Review of a nanobody against a Nitrospina Rieske domain

The starting design was a 118-residue nanobody (VHH) modelled against a Rieske domain-containing protein from Nitrospina sp. Nothing was measured: all structures and binding effects are computational predictions.

Target: MPEHIVGKTSDIDEGTGKTFTIEGQTIAVFNKSGEIFAIEDTCKHKGGSLGEGELDGDTITCPLHGWQYNITNGECLMNPQVKIKNFPVKVENGEISVEV

Starting nanobody: EVQLVESGGGLVQAGGSLRLSCAASGSTFIRLIMRWYRQAPGKQRELVASIFSLGKIVYVDSVKGRFTISRDNAENTLYLQMNSLKPEDTAVYYCWDVVLTPLNEDYWGQGTQVTVSS

Here is the predicted structure of the unmutated complex.
């Protein structure tokens, strides 16, 4: 349950994401209309980086083969049995912290 | 069935320009990602550029500033504007896409030859 500061909200443009490595785990952090969401970065299909994908609303499209996930809960739109982990996020004084 | 047909290749002098087109059939599918790849003789096929359905673009470093990928969703057509061409850009250029289906399968075109003379 430790919190990790990953950066500032200003480091992630609205409608985009960035990938961070926290304790050896790769986490994608997204800015959707000023709200910050965090999920596992690695797509379960073939390992694409979700932080490098295209965000449309709650949906992130993996850059490798277009698998899609809901960034609010980690659910895969292509296969309902697939879910990646989502992480609690806090924003205080413009700083983003993620509980890993 | 998705079919991709490339055109616009040819012979051009170094420093010149070409515009490649890729006509995609199967217009009822949303094309999530479209790409250009290239394969030079004796080399492995390599990514050149990607464009997502909402317009996010990624280029390989060797073509940044010289090549421009674009798509026309109404015409289901992908383009590659290639400027300041170099002999090392000589390759067969392939169109690739992935469409939104239950399987999100990818498809390849047959390729168009680009030859850049020195």

Numbering is sequential along each chain, with no antibody scheme. CDR2 lay along the target's E52–D56 stretch, where binder L54, G55 and K56 made backbone hydrogen bonds to target E54, and binder F52 rested on target G53, E54, T61 and P63. CDR1 met the target's P63–G66 segment, while CDR3 reached target H65, G66 and M78. Each candidate carried edits to the reference, the best nanobody so far.

1. Predicted binding with F52N worsened sharply. In CDR2, the phenyl ring had covered target G53, E54, T61 and P63. A small polar amide probably could not replace that broad surface, though the candidate could not be placed reliably.

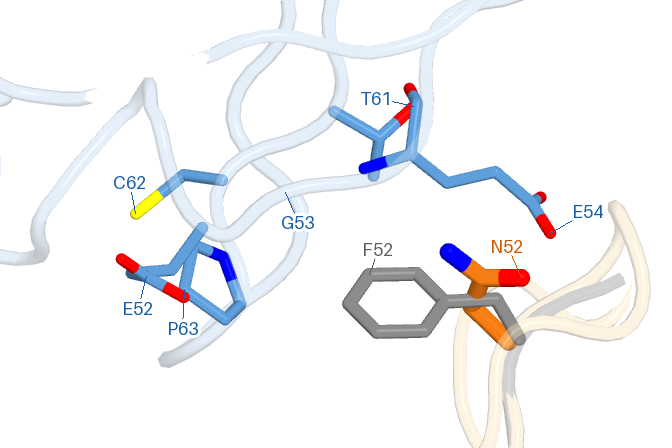
F52N overlaid on the earlier pose near target E54, T61 and P63, with the old side chain gray, the new one orange and target residues blue. Here and below, any dashes link polar atoms that lie close in one sampled model; some don't hold up in repeat predictions, and the text doesn't count them.

2. G55R was classed as reducing predicted affinity. This CDR2 position kept its backbone hydrogen bond to target E54, and binder K56 gained contact with target G53. Those contacts do not explain the loss; the loop may need glycine's backbone freedom.

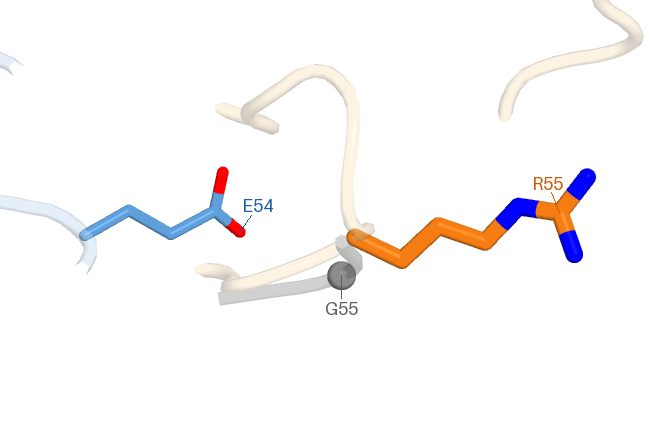
G55R beside target E54.

3. K56E came out far worse than the reference in predicted binding. The CDR2 lysine had hydrogen-bonded to the backbone of target E52 and G53 and lain against target E54. No dependable pose emerged, plausibly because the acidic patch repelled another negative charge.

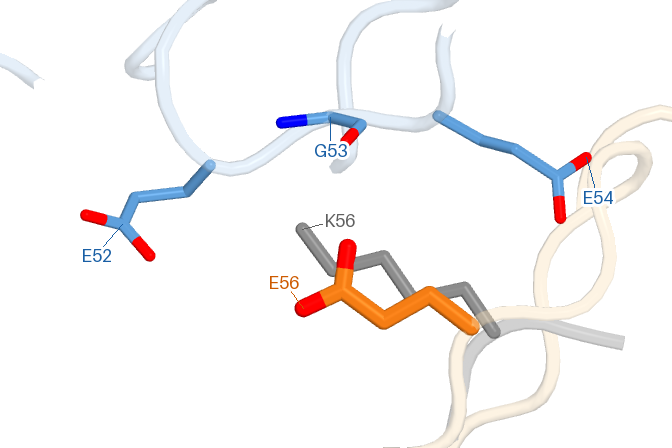
K56E overlaid on the earlier pose, with target E52, G53 and E54.

4. R35K, in CDR1, helped predicted binding and became the reference. Lysine kept arginine's hydrogen bonds to the backbone of target P63 and L64. Binder W96 gained contact with target H65, and binder K56 with target G53, while binder N104 left target G66 and M78. The smaller cation may have let its neighbours settle closer.

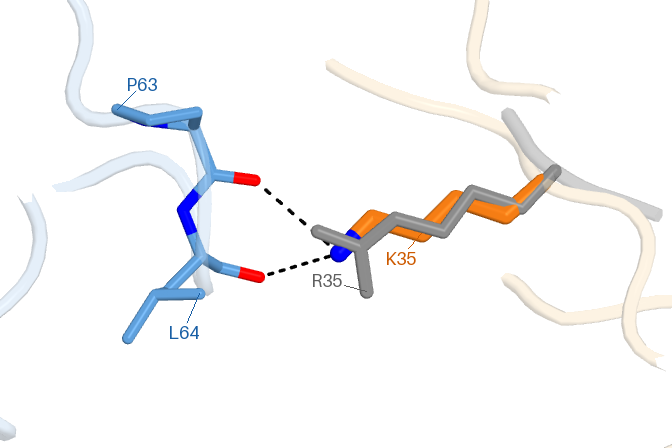
R35K with target P63 and L64.

5. Variant D106T had a predicted affinity similar to the reference and was not kept. Both aspartate and threonine only grazed target H65 from CDR3, perhaps being too short to engage it. Binder N104 recovered its hydrogen bond to the backbone of target G66, without evident benefit.

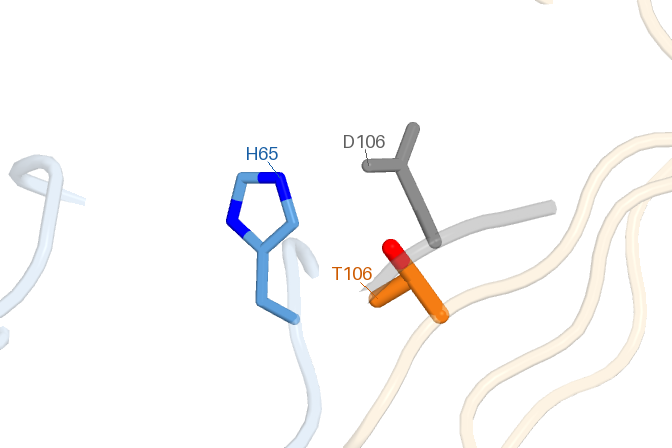
D106T near target H65.

6. For F52L/L100I, the computed result was a large loss of binding. Leucine 52 still touched target E54, T61 and P63 but no longer G53. In CDR3, isoleucine 100 kept target M78 and added G66, while binder S53 gained a backbone hydrogen bond to target E54. Losing the flat ring is a plausible cause, but neither edit was tried alone.

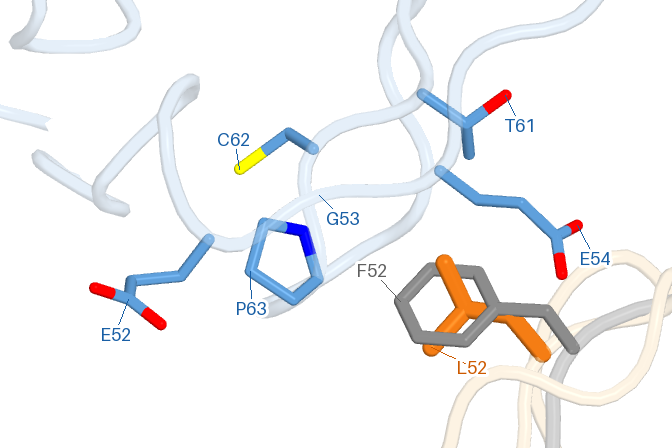
F52L with target G53, E54, T61 and P63.

7. Predicted binding with F52H/L100F fell steeply, and the pose was uncertain. Histidine put a smaller, more polar ring over the target's T61 and P63 patch, while phenylalanine added bulk where leucine had met target M78. Either could be responsible, although every replacement of binder F52 had accompanied a large loss.

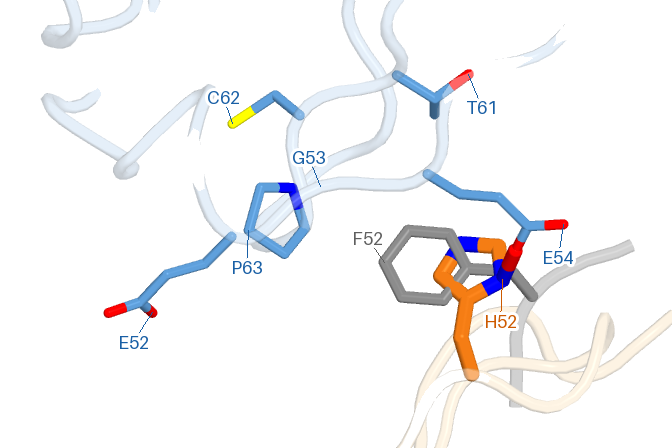
F52H with target G53, E54, T61 and P63.

8. L100P was classed as enhancing predicted affinity and was carried forward. Proline kept leucine's contact with target M78 and added G66, while binder N104 came against target H65. Isoleucine had reached the same two residues, so proline's contribution may lie in stiffening CDR3.

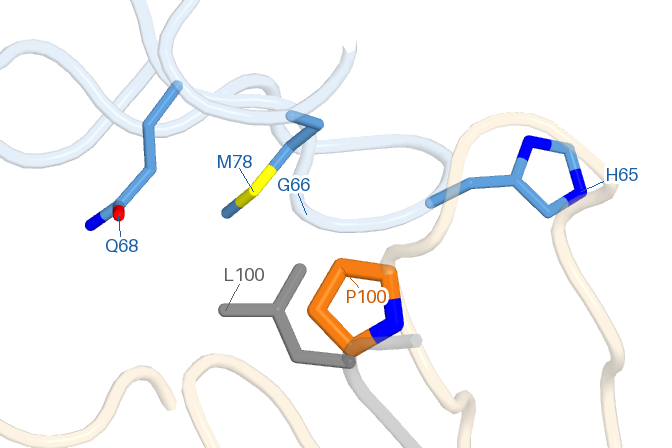
L100P with target H65, G66, Q68 and M78.

9. Against the new reference, P100I/T101M was predicted to bind worse. Isoleucine still touched target G66 and M78, and methionine leaned on target M78 where threonine had only brushed target W67. However, binder V98 and N104 both lost target H65, suggesting that one or both edits had shifted CDR3.

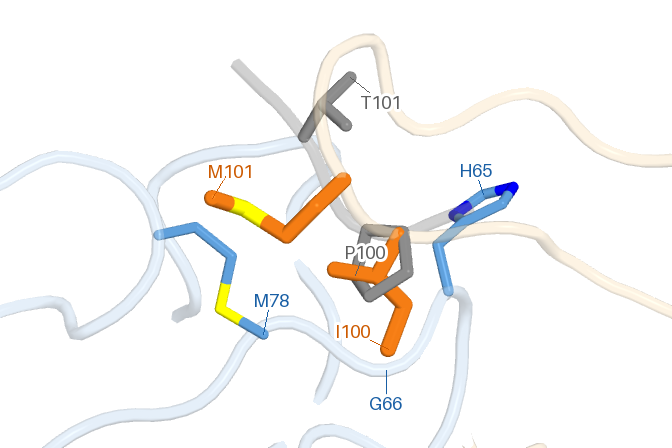
P100I/T101M with target H65, G66 and M78.

10. G55R, now alongside K35 and P100, again hurt predicted binding. Its backbone hydrogen bond to target E54 survived, and arginine added no contact. The repeat supported a preference for glycine that contacts alone did not explain.

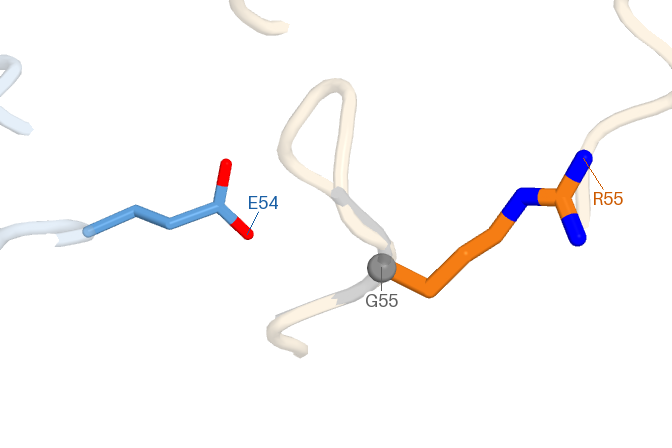
G55R next to target E54.

11. Variant W96V had lower predicted affinity than the reference. At the base of CDR3, tryptophan had rested against target H65, which valine seemed too short to reach. New contacts from binder I33 to target T61 and binder S53 to target E54 did not compensate.

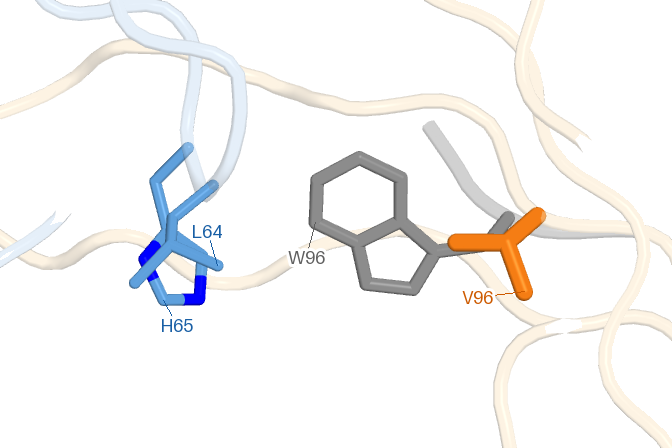
W96V with target L64 and H65.

12. The prediction for S53Y/L54D was a large loss of binding, with no trustworthy pose. Serine had hardly met target E54, whereas leucine had lain against target E54 and D56. Aspartate probably met repulsion from those acids, but tyrosine's bulk could also have disturbed CDR2.

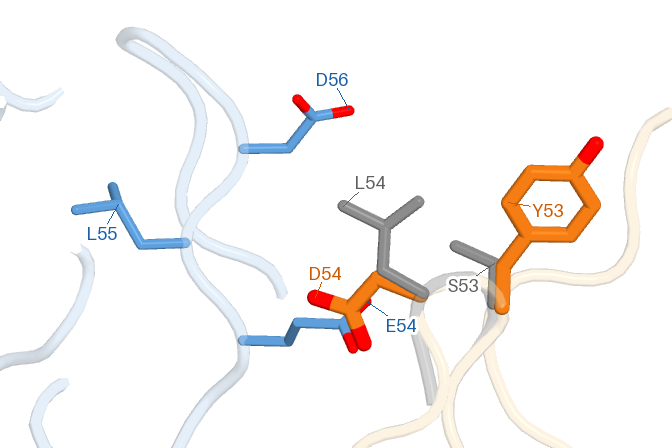
S53Y/L54D overlaid on the earlier pose, with target E54, L55 and D56.

13. Predicted binding with V98E worsened greatly. Glutamate still touched target H65 from CDR3, as valine had, but binder N104 lost its contact with that histidine. Partly burying a charge without a bonding partner may have been costly.

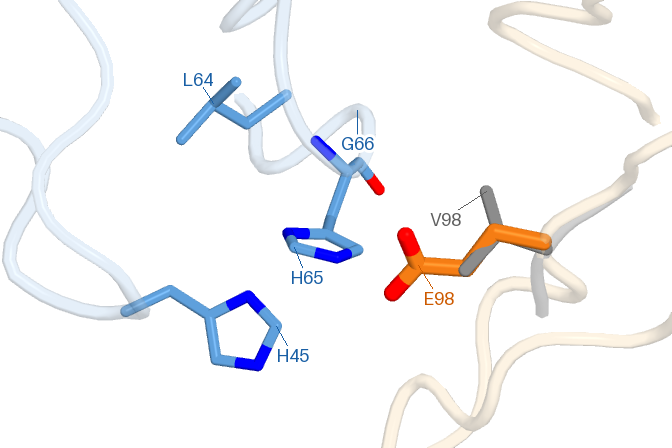
V98E with target H45, L64, H65 and G66.

14. G55R/N104S fell in the class of reduced predicted affinity. Position 55 kept its backbone bond to target E54. In CDR3, asparagine had touched target H45 and H65; serine kept H45, lost H65 and hydrogen-bonded to target W67. Since G55R was unfavorable alone, serine's own effect remained unclear.

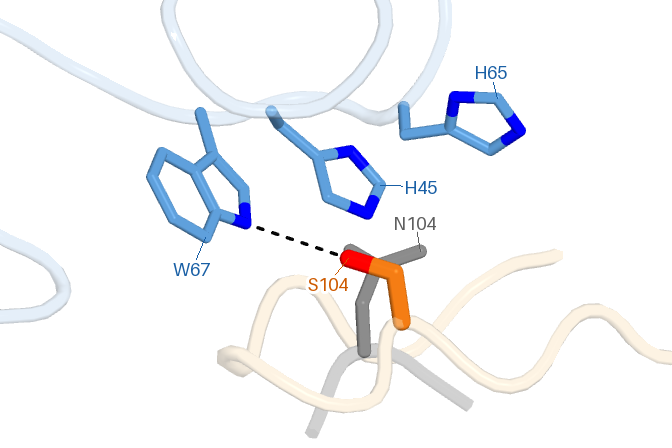
N104S with target H45, H65 and W67.

15. V98Y/N104L compared unfavorably with the reference in predicted binding. Tyrosine kept valine's contact with target H65 and added packing and a hydrogen bond to target H45. Leucine lost asparagine's contacts with both histidines. Tyrosine may have crowded position 104, or that site may prefer a polar group; the pair could not distinguish these.

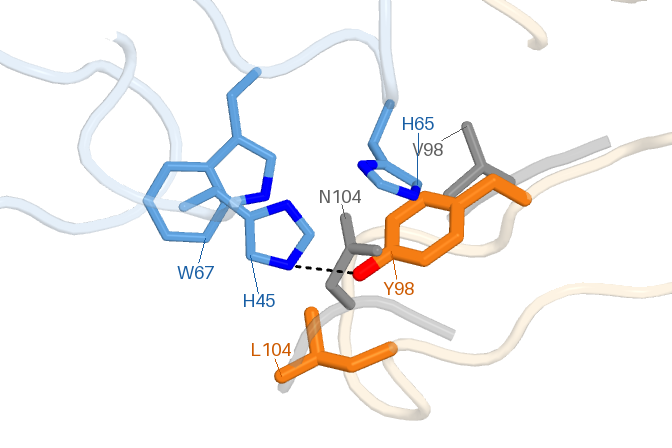
V98Y/N104L with target H45, H65 and W67.

16. S53R/D106E helped predicted binding, and both edits entered the reference. Arginine, like serine, only skimmed target E54. Glutamate packed against and hydrogen-bonded to target H65, where aspartate had no stable contact, and binder L32 gained target T61. Glutamate's extra reach is a plausible explanation, though arginine's charge near the acidic patch may have contributed.

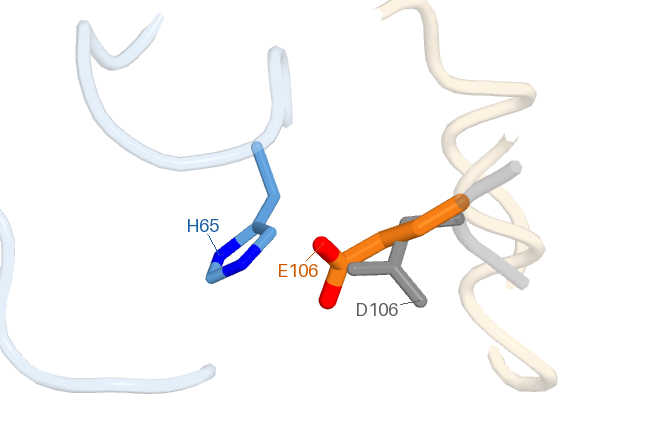
D106E with target H65.

17. Variant V58R/L103P had higher predicted affinity and was kept. In CDR2, arginine formed a salt bridge with target E52, which valine had not reached. Position 103 stayed off the target, but its CDR3 neighbours rearranged: P102 traded target N79 for W67 and M78, N104 left target H65 and hydrogen-bonded to target W67, and T101 lost its backbone bond to that tryptophan. Charge pairing and loop stiffening could each have helped.

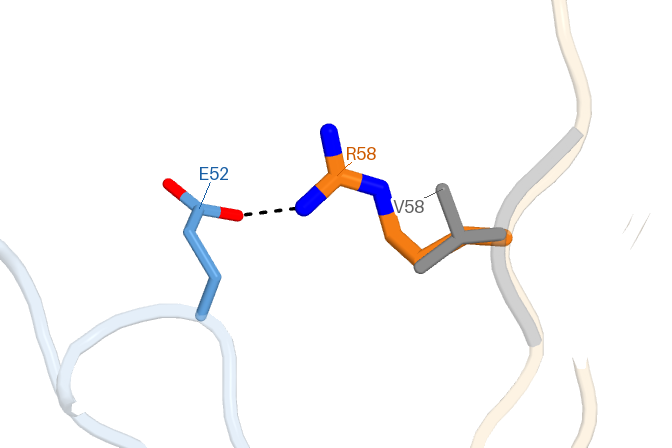
V58R with target E52.

The best design overall carried R35K/S53R/V58R/L100P/L103P/D106E. It had a confidently modelled interface and was predicted to bind far better than the start.

Final nanobody: EVQLVESGGGLVQAGGSLRLSCAASGSTFIRLIMKWYRQAPGKQRELVASIFRLGKIRYVDSVKGRFTISRDNAENTLYLQMNSLKPEDTAVYYCWDVVPTPPNEEYWGQGTQVTVSS

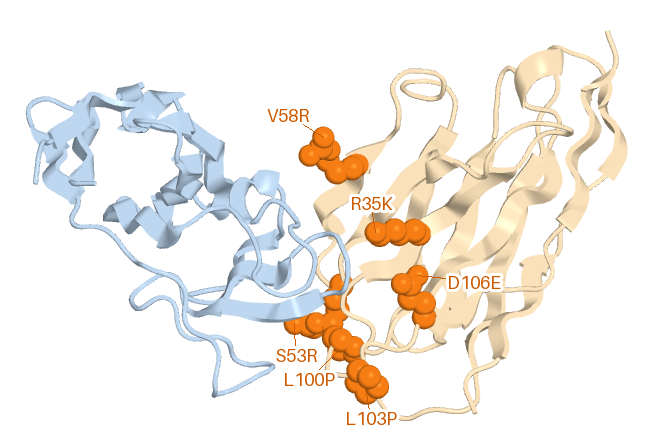
The final complex, with the target pale blue, the binder pale orange and side chains that differ from the start as orange spheres.

For this target, the predictions favor a CDR2 that hydrogen-bonds through its backbone to target E54, with glycine at binder position 55 and phenylalanine at 52 covering target G53, T61 and P63. The acidic E52–D56 stretch appears to suit lysine at binder 56 and, with less direct evidence, arginine at 58 and leucine at 54. The backbone of target P63 and L64 favors lysine over arginine at binder 35.

Around target H65, the predictions favor tryptophan at binder 96, a small nonpolar residue at 98 and probably glutamate at 106, with a polar residue at 104 facing target H45 and W67. Proline at binder 100 suits target G66 and M78. The arginine at binder 53 and proline at 103 were supported only as members of pairs.

The predictions argue against acids facing the target's acidic stretch or at binder 98, smaller or more polar replacements for binder F52, arginine at 55, and trimming binder W96.